The binder, a nanobody, covers a helical surface of the flagellar secretion chaperone FliS, where aromatic and aliphatic side chains lie among charged ones. All structures and mutation effects described here are computed predictions, not measurements.

Target sequence: MYAQGIKEYQKVSTQTSIVDADPHRLVQLLFEGATSRISAAKGHIERKEYDKKSNQINSAINILGGLQESLNFDAGELAYNLERLYDYLIRRLFEANIRNDIGMLEEVNGLLMQIKSAWDEIRDQALQTMGNQRPA

Starting binder sequence: QVQLVESGGGLVQAGGSLRLSCAASGFTRRILYMNWFRRAPGKEREFVAAIFWRSDDEFYTDSVQGRFTISRDHAKNTVSLQMNSLRPEDTAVYYCAAQTPDLNDDDDYWGQGTRVTVSA

Backbone model:
Amino acid sequence: MYAQGIKEYQKVSTQTSIVDADPHRLVQLLFEGATSRISAAKGHIERKEYDKKSNQINSAINILGGLQESLNFDAGELAYNLERLYDYLIRRLFEANIRNDIGMLEEVNGLLMQIKSAWDEIRDQALQTMGNQRPA
Amino acid sequence: QVQLVESGGGLVQAGGSLRLSCAASGFTRRILYMNWFRRAPGKEREFVAAIFWRSDDEFYTDSVQGRFTISRDHAKNTVSLQMNSLRPEDTAVYYCAAQTPDLNDDDDYWGQGTRVTVSA
Repeated sequence: MYAQGIKEYQKVSTQTSIVDADPHRLVQLLFEGATSRISAAKGHIERKEYDKKSNQINSAINILGGLQESLNFDAGELAYNLERLYDYLIRRLFEANIRNDIGMLEEVNGLLMQIKSAWDEIRDQALQTMGNQRPA
Repeated sequence: QVQLVESGGGLVQAGGSLRLSCAASGFTRRILYMNWFRRAPGKEREFVAAIFWRSDDEFYTDSVQGRFTISRDHAKNTVSLQMNSLRPEDTAVYYCAAQTPDLNDDDDYWGQGTRVTVSA
């Protein structure tokens, strides 16, 4: 489901945890990065640190855009549904940024956590399909 | 290689209109959305308007809502900002920006800017 774009990210990244991660773990790290940035943005709004909030939200948007671009549409209708969901999440983050709306940030985080939970549940199956070596 | 070129700035009296244009070229990744920002002398850059490339959703900062209209031309990769009922406080350098989904390229792509001066 997430193929070439994730590997390209791994190839150019200088972060050690990203360079060593298997393809499934890379997607987990991207979800964690997005949700972490959205949570930080909520805190920045509460403290009226609006420049820092914008930086966090823009970074989260970039992560979601990258996940969206990395979708493998040969995987069928699920990939198209995820593409539309990512479109919605990106627009919602943008709107939350303009309006400093914590409720919109919480909505996006809630949906991302659901997607991540589903991704976490299929780890063994995903790694077998991706060809990565796991417990022998 | 990636270029954003703004045009259409100039001097105009309060109440007048200008139309800004931004031509985008050299993008190897899809554009998520394009923005206009502005920076008045001695002030920080502020968001003006955005248009999402796929959905055509438009967003505006409150101070320009109803006076400015953002539009785009997919065939030419251009975005325009129609600015009506201009006020002296709209005086600024206006920048075009584009967002792409490049995980390893954090760059906001920015143009050189075009100056808009609104005289009282």

Numbering runs sequentially along each chain and follows no antibody scheme. At the start, binder Tyr33, Phe47, Ala50, Phe52 and Phe59 gather around target Phe94, while CDR3 reaches target Tyr9 and Val12. Each variant is built on and compared with the reference, the best design so far.

## Variant 1: Phe52Met and Pro101Lys

Phe52Met with Pro101Lys: a large predicted regression from the reference. In the reference, CDR2's Phe52 rests against target Ile90, Arg91 and Phe94, and CDR3's Pro101 against target Gly65. The variant cannot be placed reliably, so its contacts offer no explanation.

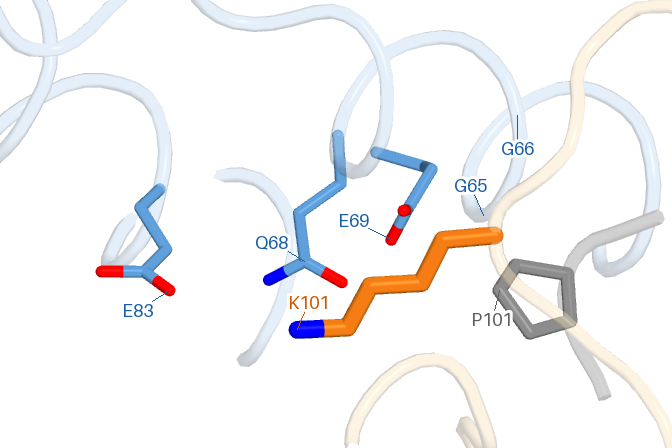
Pro101Lys near target Gly65 and Glu69, with the old side chain gray, the new one orange and target residues blue. In every panel, a dashed line is a polar contact in that particular model; a bond that most other predictions lack is treated as absent in the text.

## Variant 2: Phe52Gln and Leu103Trp

Should the binder carry Phe52Gln and Leu103Trp, its predicted affinity falls. Gln52 trades aromatic packing for a hydrogen bond to target Gln68. In CDR3, Trp103 keeps leucine's contacts with target Tyr9 and Ile63 and adds Leu30. The whole binder also shifts, obscuring either mutation's role.

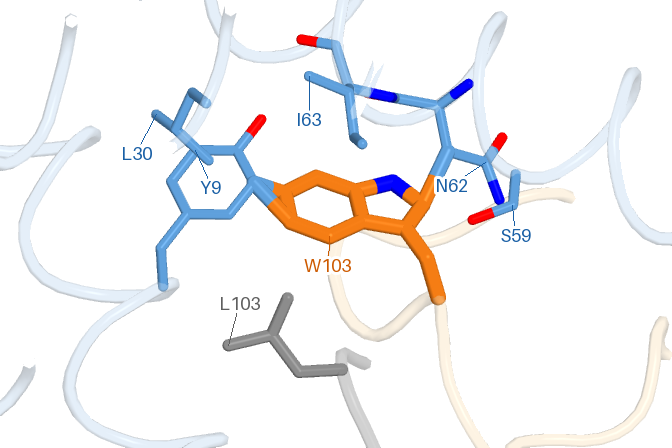
Leu103Trp near target Tyr9, Leu30 and Ile63, with the old binder laid onto the new pose.

## Variant 3: Asn35Trp and Pro101Ser

The modelled affinity with Asn35Trp and Pro101Ser roughly equals that of the reference, so neither is kept. CDR1's Asn35 grazes target Phe94, whereas Trp35 finds no lasting partner. Binder Ser101 stays against target Gly65 and adds a hydrogen bond to Glu69, suggesting that a small side chain fits here.

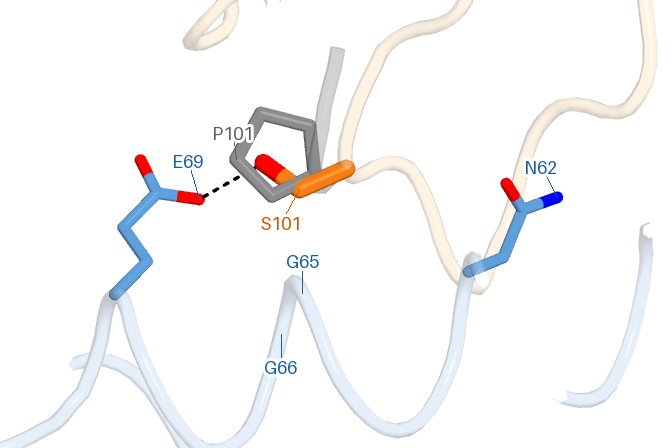
Pro101Ser beside target Gly65 and Glu69.

## Variant 4: Arg29Tyr and Ala50Tyr

Arg29Tyr with Ala50Tyr: a steep predicted decline, with no dependable pose. The first mutation removes a CDR1 salt bridge to target Glu69. The second puts a ring where a CDR2 methyl group meets target Phe94. Lost charge pairing or crowding could be responsible.

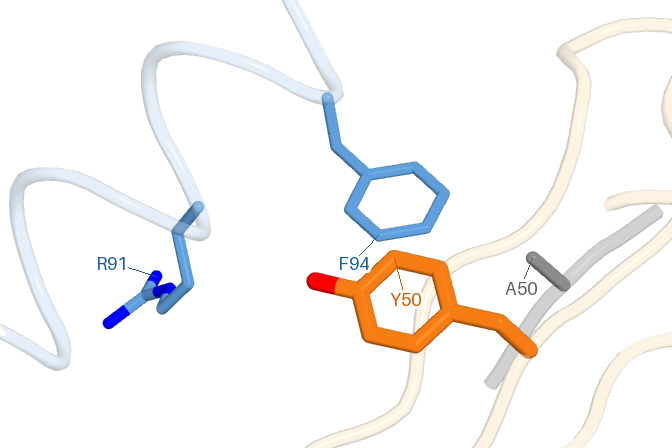
Ala50Tyr beside target Arg91 and Phe94.

## Variant 5: Leu32Tyr and Asn104Phe

With Leu32Tyr and Asn104Phe, affinity is expected to rise, and this variant becomes the reference. CDR1's Leu32 only brushes target Gly65 and Gln68, whereas Tyr32 lies against target Gln68 and Ile90 and hydrogen-bonds to Gln68 and Glu69. In CDR3, Phe104 extends asparagine's contact with target Val12 to Glu8 and Tyr9.

Both rings plausibly cover underused surface. Elsewhere, binder Arg30 gains a salt bridge to target Asp87, binder Arg29 loses its bridge, and binder Pro101 moves from target Gly65 to Ile61.

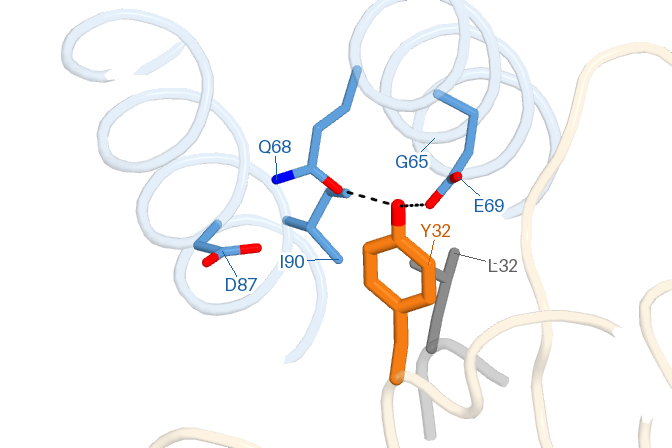
Leu32Tyr among target Gln68, Glu69 and Ile90.

## Variant 6: Pro101His

The predicted affinity conferred by Pro101His trails the reference by a wide margin. Proline sits against target Ile61, while the histidine variant has no trustworthy placement. The larger ring may not fit so close to the helix.

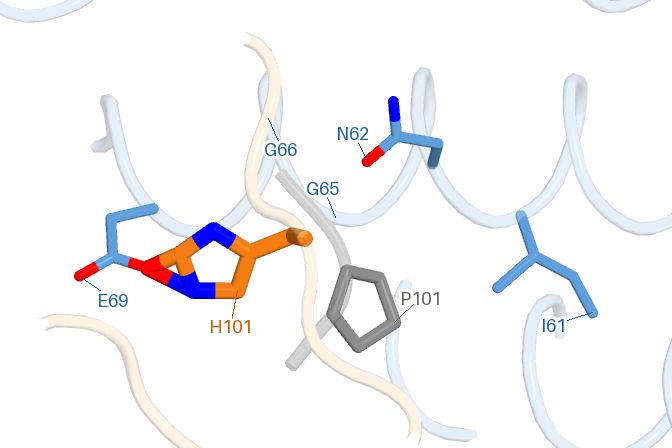
Pro101His near target Ile61, Asn62 and Gly65.

## Variant 7: Asp102Ser and Asp107Gly

Asp102Ser with Asp107Gly: a predicted improvement, and both carry forward. The two CDR3 aspartates only skim the target around Asn62. Ser102 remains peripheral, Gly107 makes no stable contact, and binder Tyr32 loses its hydrogen bond to target Glu69. Contacts do not explain the gain, though shedding negative charge near an acidic surface might.

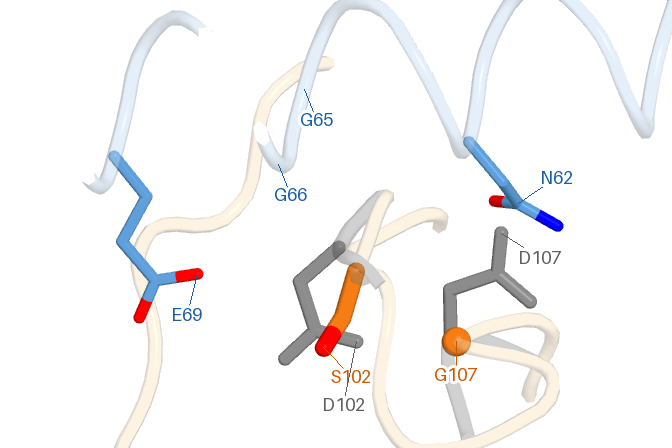
Asp102Ser and Asp107Gly with target Asn62 and Glu69.

## Variant 8: Tyr33Thr and Arg54His

Should the binder carry Tyr33Thr and Arg54His, its computed affinity drops sharply. CDR1's Thr33 still meets target Phe94, but CDR2's His54 loses arginine's salt bridges to target Glu83 and Asp87. Histidine is shorter and mostly neutral, a likely cause, although the missing ring at binder position 33 may also matter.

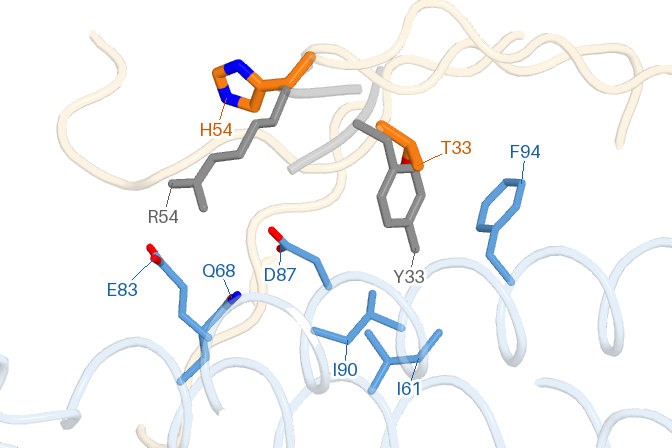
Tyr33Thr and Arg54His with target Glu83, Asp87 and Phe94.

## Variant 9: Arg54Asn and Pro101Arg

The affinity expected from Arg54Asn and Pro101Arg lies far below that of the reference, and no reliable pose emerges. Asparagine cannot form salt bridges with target Glu83 and Asp87, while arginine adds bulk where proline meets target Ile61. Either could account for the loss.

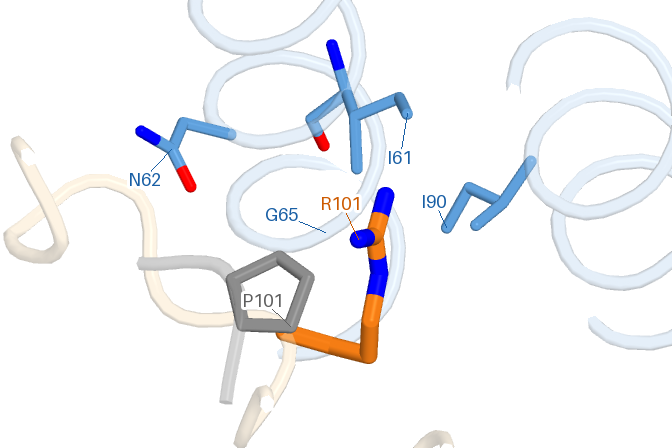
Pro101Arg near target Ile61 and Gly65, with the variant laid onto the earlier design's pose.

## Variant 10: Tyr32Leu

Tyr32Leu, a return to the starting residue: a predicted regression. Leucine loses the hydrogen bond to target Gln68 and only grazes Gln68 and Ile90. The bridge from binder Arg30 to target Asp87 also disappears. This reversion isolates a contribution from Tyr32, which stays, but leaves that of binder Phe104 unresolved.

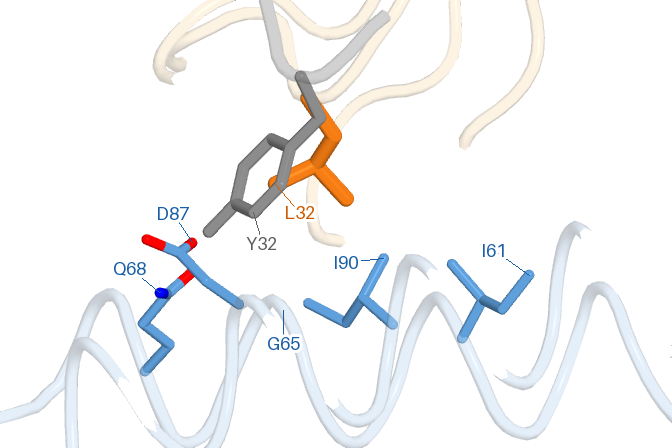
Tyr32Leu near target Gln68 and Ile90.

## Variant 11: Asp108Leu

If the binder carries Asp108Leu, its modelled affinity falls steeply. CDR3's Asp108 has no persistent target contact, and leucine scarcely reaches target Asn58. Binder Pro101 leaves target Ile61, but the contacts do not readily explain so large a loss. Aspartate may help shape the loop.

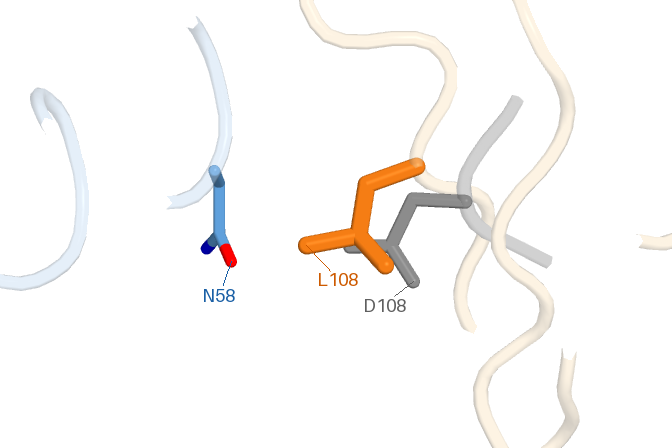
Asp108Leu near target Asn58.

## Variant 12: Leu103Phe

The predicted affinity conferred by Leu103Phe about matches that of the reference, so leucine stays. Leucine contacts target Tyr9, Leu30 and Gly66, and phenylalanine adds Gly5, Ile6, Ile63 and Leu67. Leucine may already supply most of what this hydrophobic patch rewards.

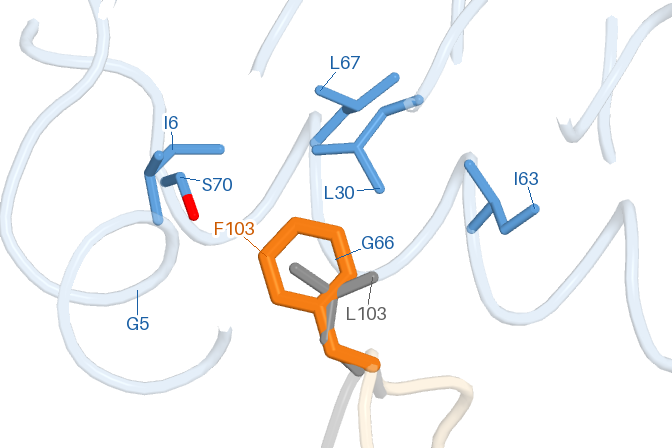
Leu103Phe among target Ile6, Leu30, Ile63 and Leu67.

## Variant 13: Phe52Tyr

Phe52Tyr: a large predicted setback. Phenylalanine lies against target Arg91 and Phe94. Tyrosine keeps Arg91, leaves Phe94 and hydrogen-bonds to target Asp87. Meanwhile, binder Arg30 loses its links to target Gln68 and Asp87, suggesting that the added hydroxyl disrupts a more valuable polar network.

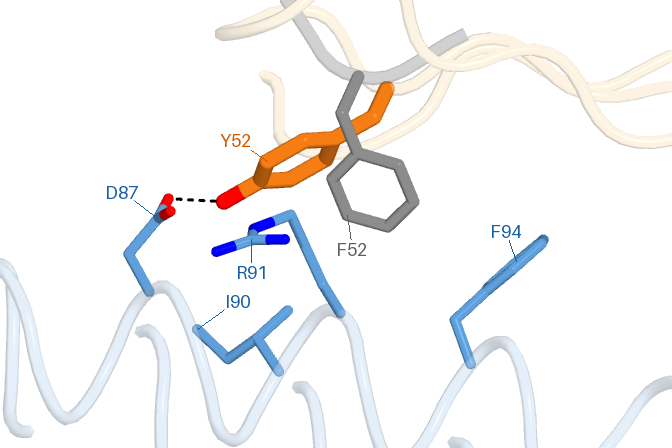
Phe52Tyr beside target Asp87, Arg91 and Phe94.

## Variant 14: Tyr33Phe

Should the binder carry Tyr33Phe, its predicted affinity rises, making this the reference. The ring keeps target Phe94 and now also reaches Ile90, so removing the hydroxyl probably suits this nonpolar patch. Binder Tyr32 regains its hydrogen bond to target Glu69, and binder Phe52 exchanges target Phe94 for Asp87.

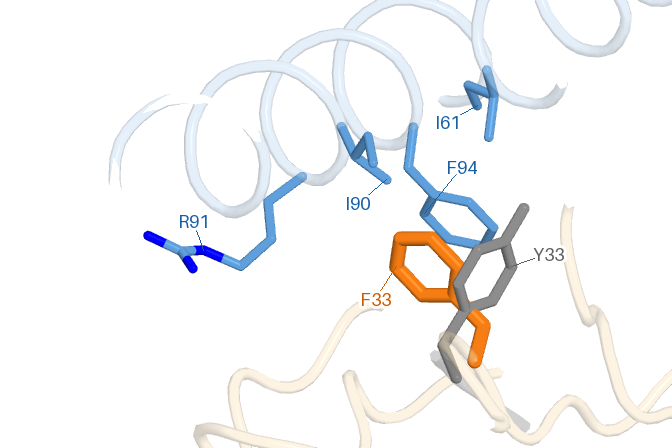
Tyr33Phe beside target Ile90 and Phe94.

## Variant 15: Pro101His and Leu103Thr

The computed affinity with Pro101His and Leu103Thr falls far short of the reference. His101 leaves target Ile61 for Asn62, Gly65, Gly66 and Glu69, while Thr103 gives up leucine's hold on target Tyr9, Leu30 and Gly66. Histidine alone is already costly in variant 6, so threonine's share is uncertain.

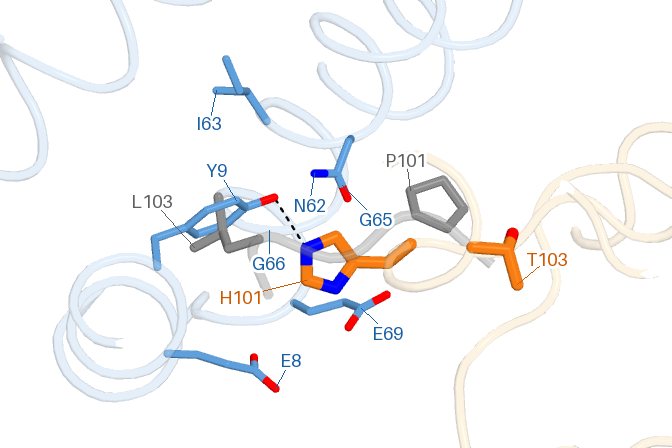
Pro101His and Leu103Thr near target Tyr9, Asn62 and Glu69.

## What the predictions favor

The best design is variant 14, which combines Leu32Tyr, Tyr33Phe, Asp102Ser, Asn104Phe and Asp107Gly. It has a confidently modelled interface and is predicted to bind far better than the start.

Final binder sequence: QVQLVESGGGLVQAGGSLRLSCAASGFTRRIYFMNWFRRAPGKEREFVAAIFWRSDDEFYTDSVQGRFTISRDHAKNTVSLQMNSLRPEDTAVYYCAAQTPSLFDDGDYWGQGTRVTVSA

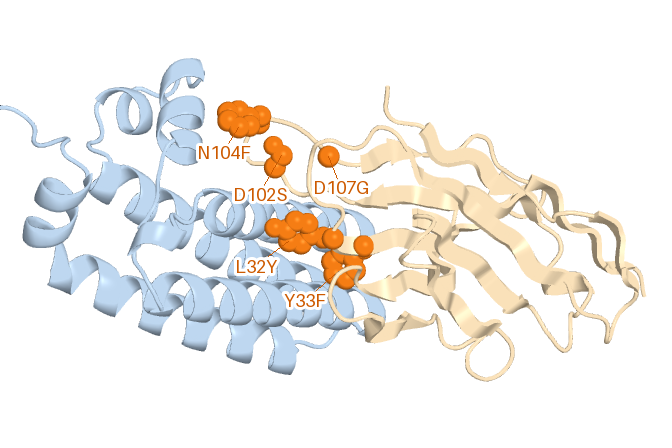
The final complex, with the target pale blue, the binder pale orange and side chains that differ from the start as orange spheres.

The predictions favor nonpolar cover for target Ile90, Phe94 and Ile98, supplied by binder Phe33, Phe47, Phe59 and the small Ala50. Around target Tyr9, they favor leucine or phenylalanine at binder position 103, accompanied by Phe104. Between these patches, binder Tyr32 provides both a ring and hydrogen bonds to target Gln68 and Glu69.

Complementary charges complete the modelled interface. Binder Arg30 pairs with target Asp87, binder Arg54 with target Glu83 and Asp87, and binder Asp57 and Asp62 with target Arg91 and Arg99, respectively.

On the binder, the predictions disfavor bulk at position 101, a hydroxyl on Phe52 and leucine in place of Asp108. Both variants that replace Arg54 also fare badly, though each carries a second mutation. Replacing Asp102 and Asp107 together is favored, so the CDR3 aspartates should not all be treated alike.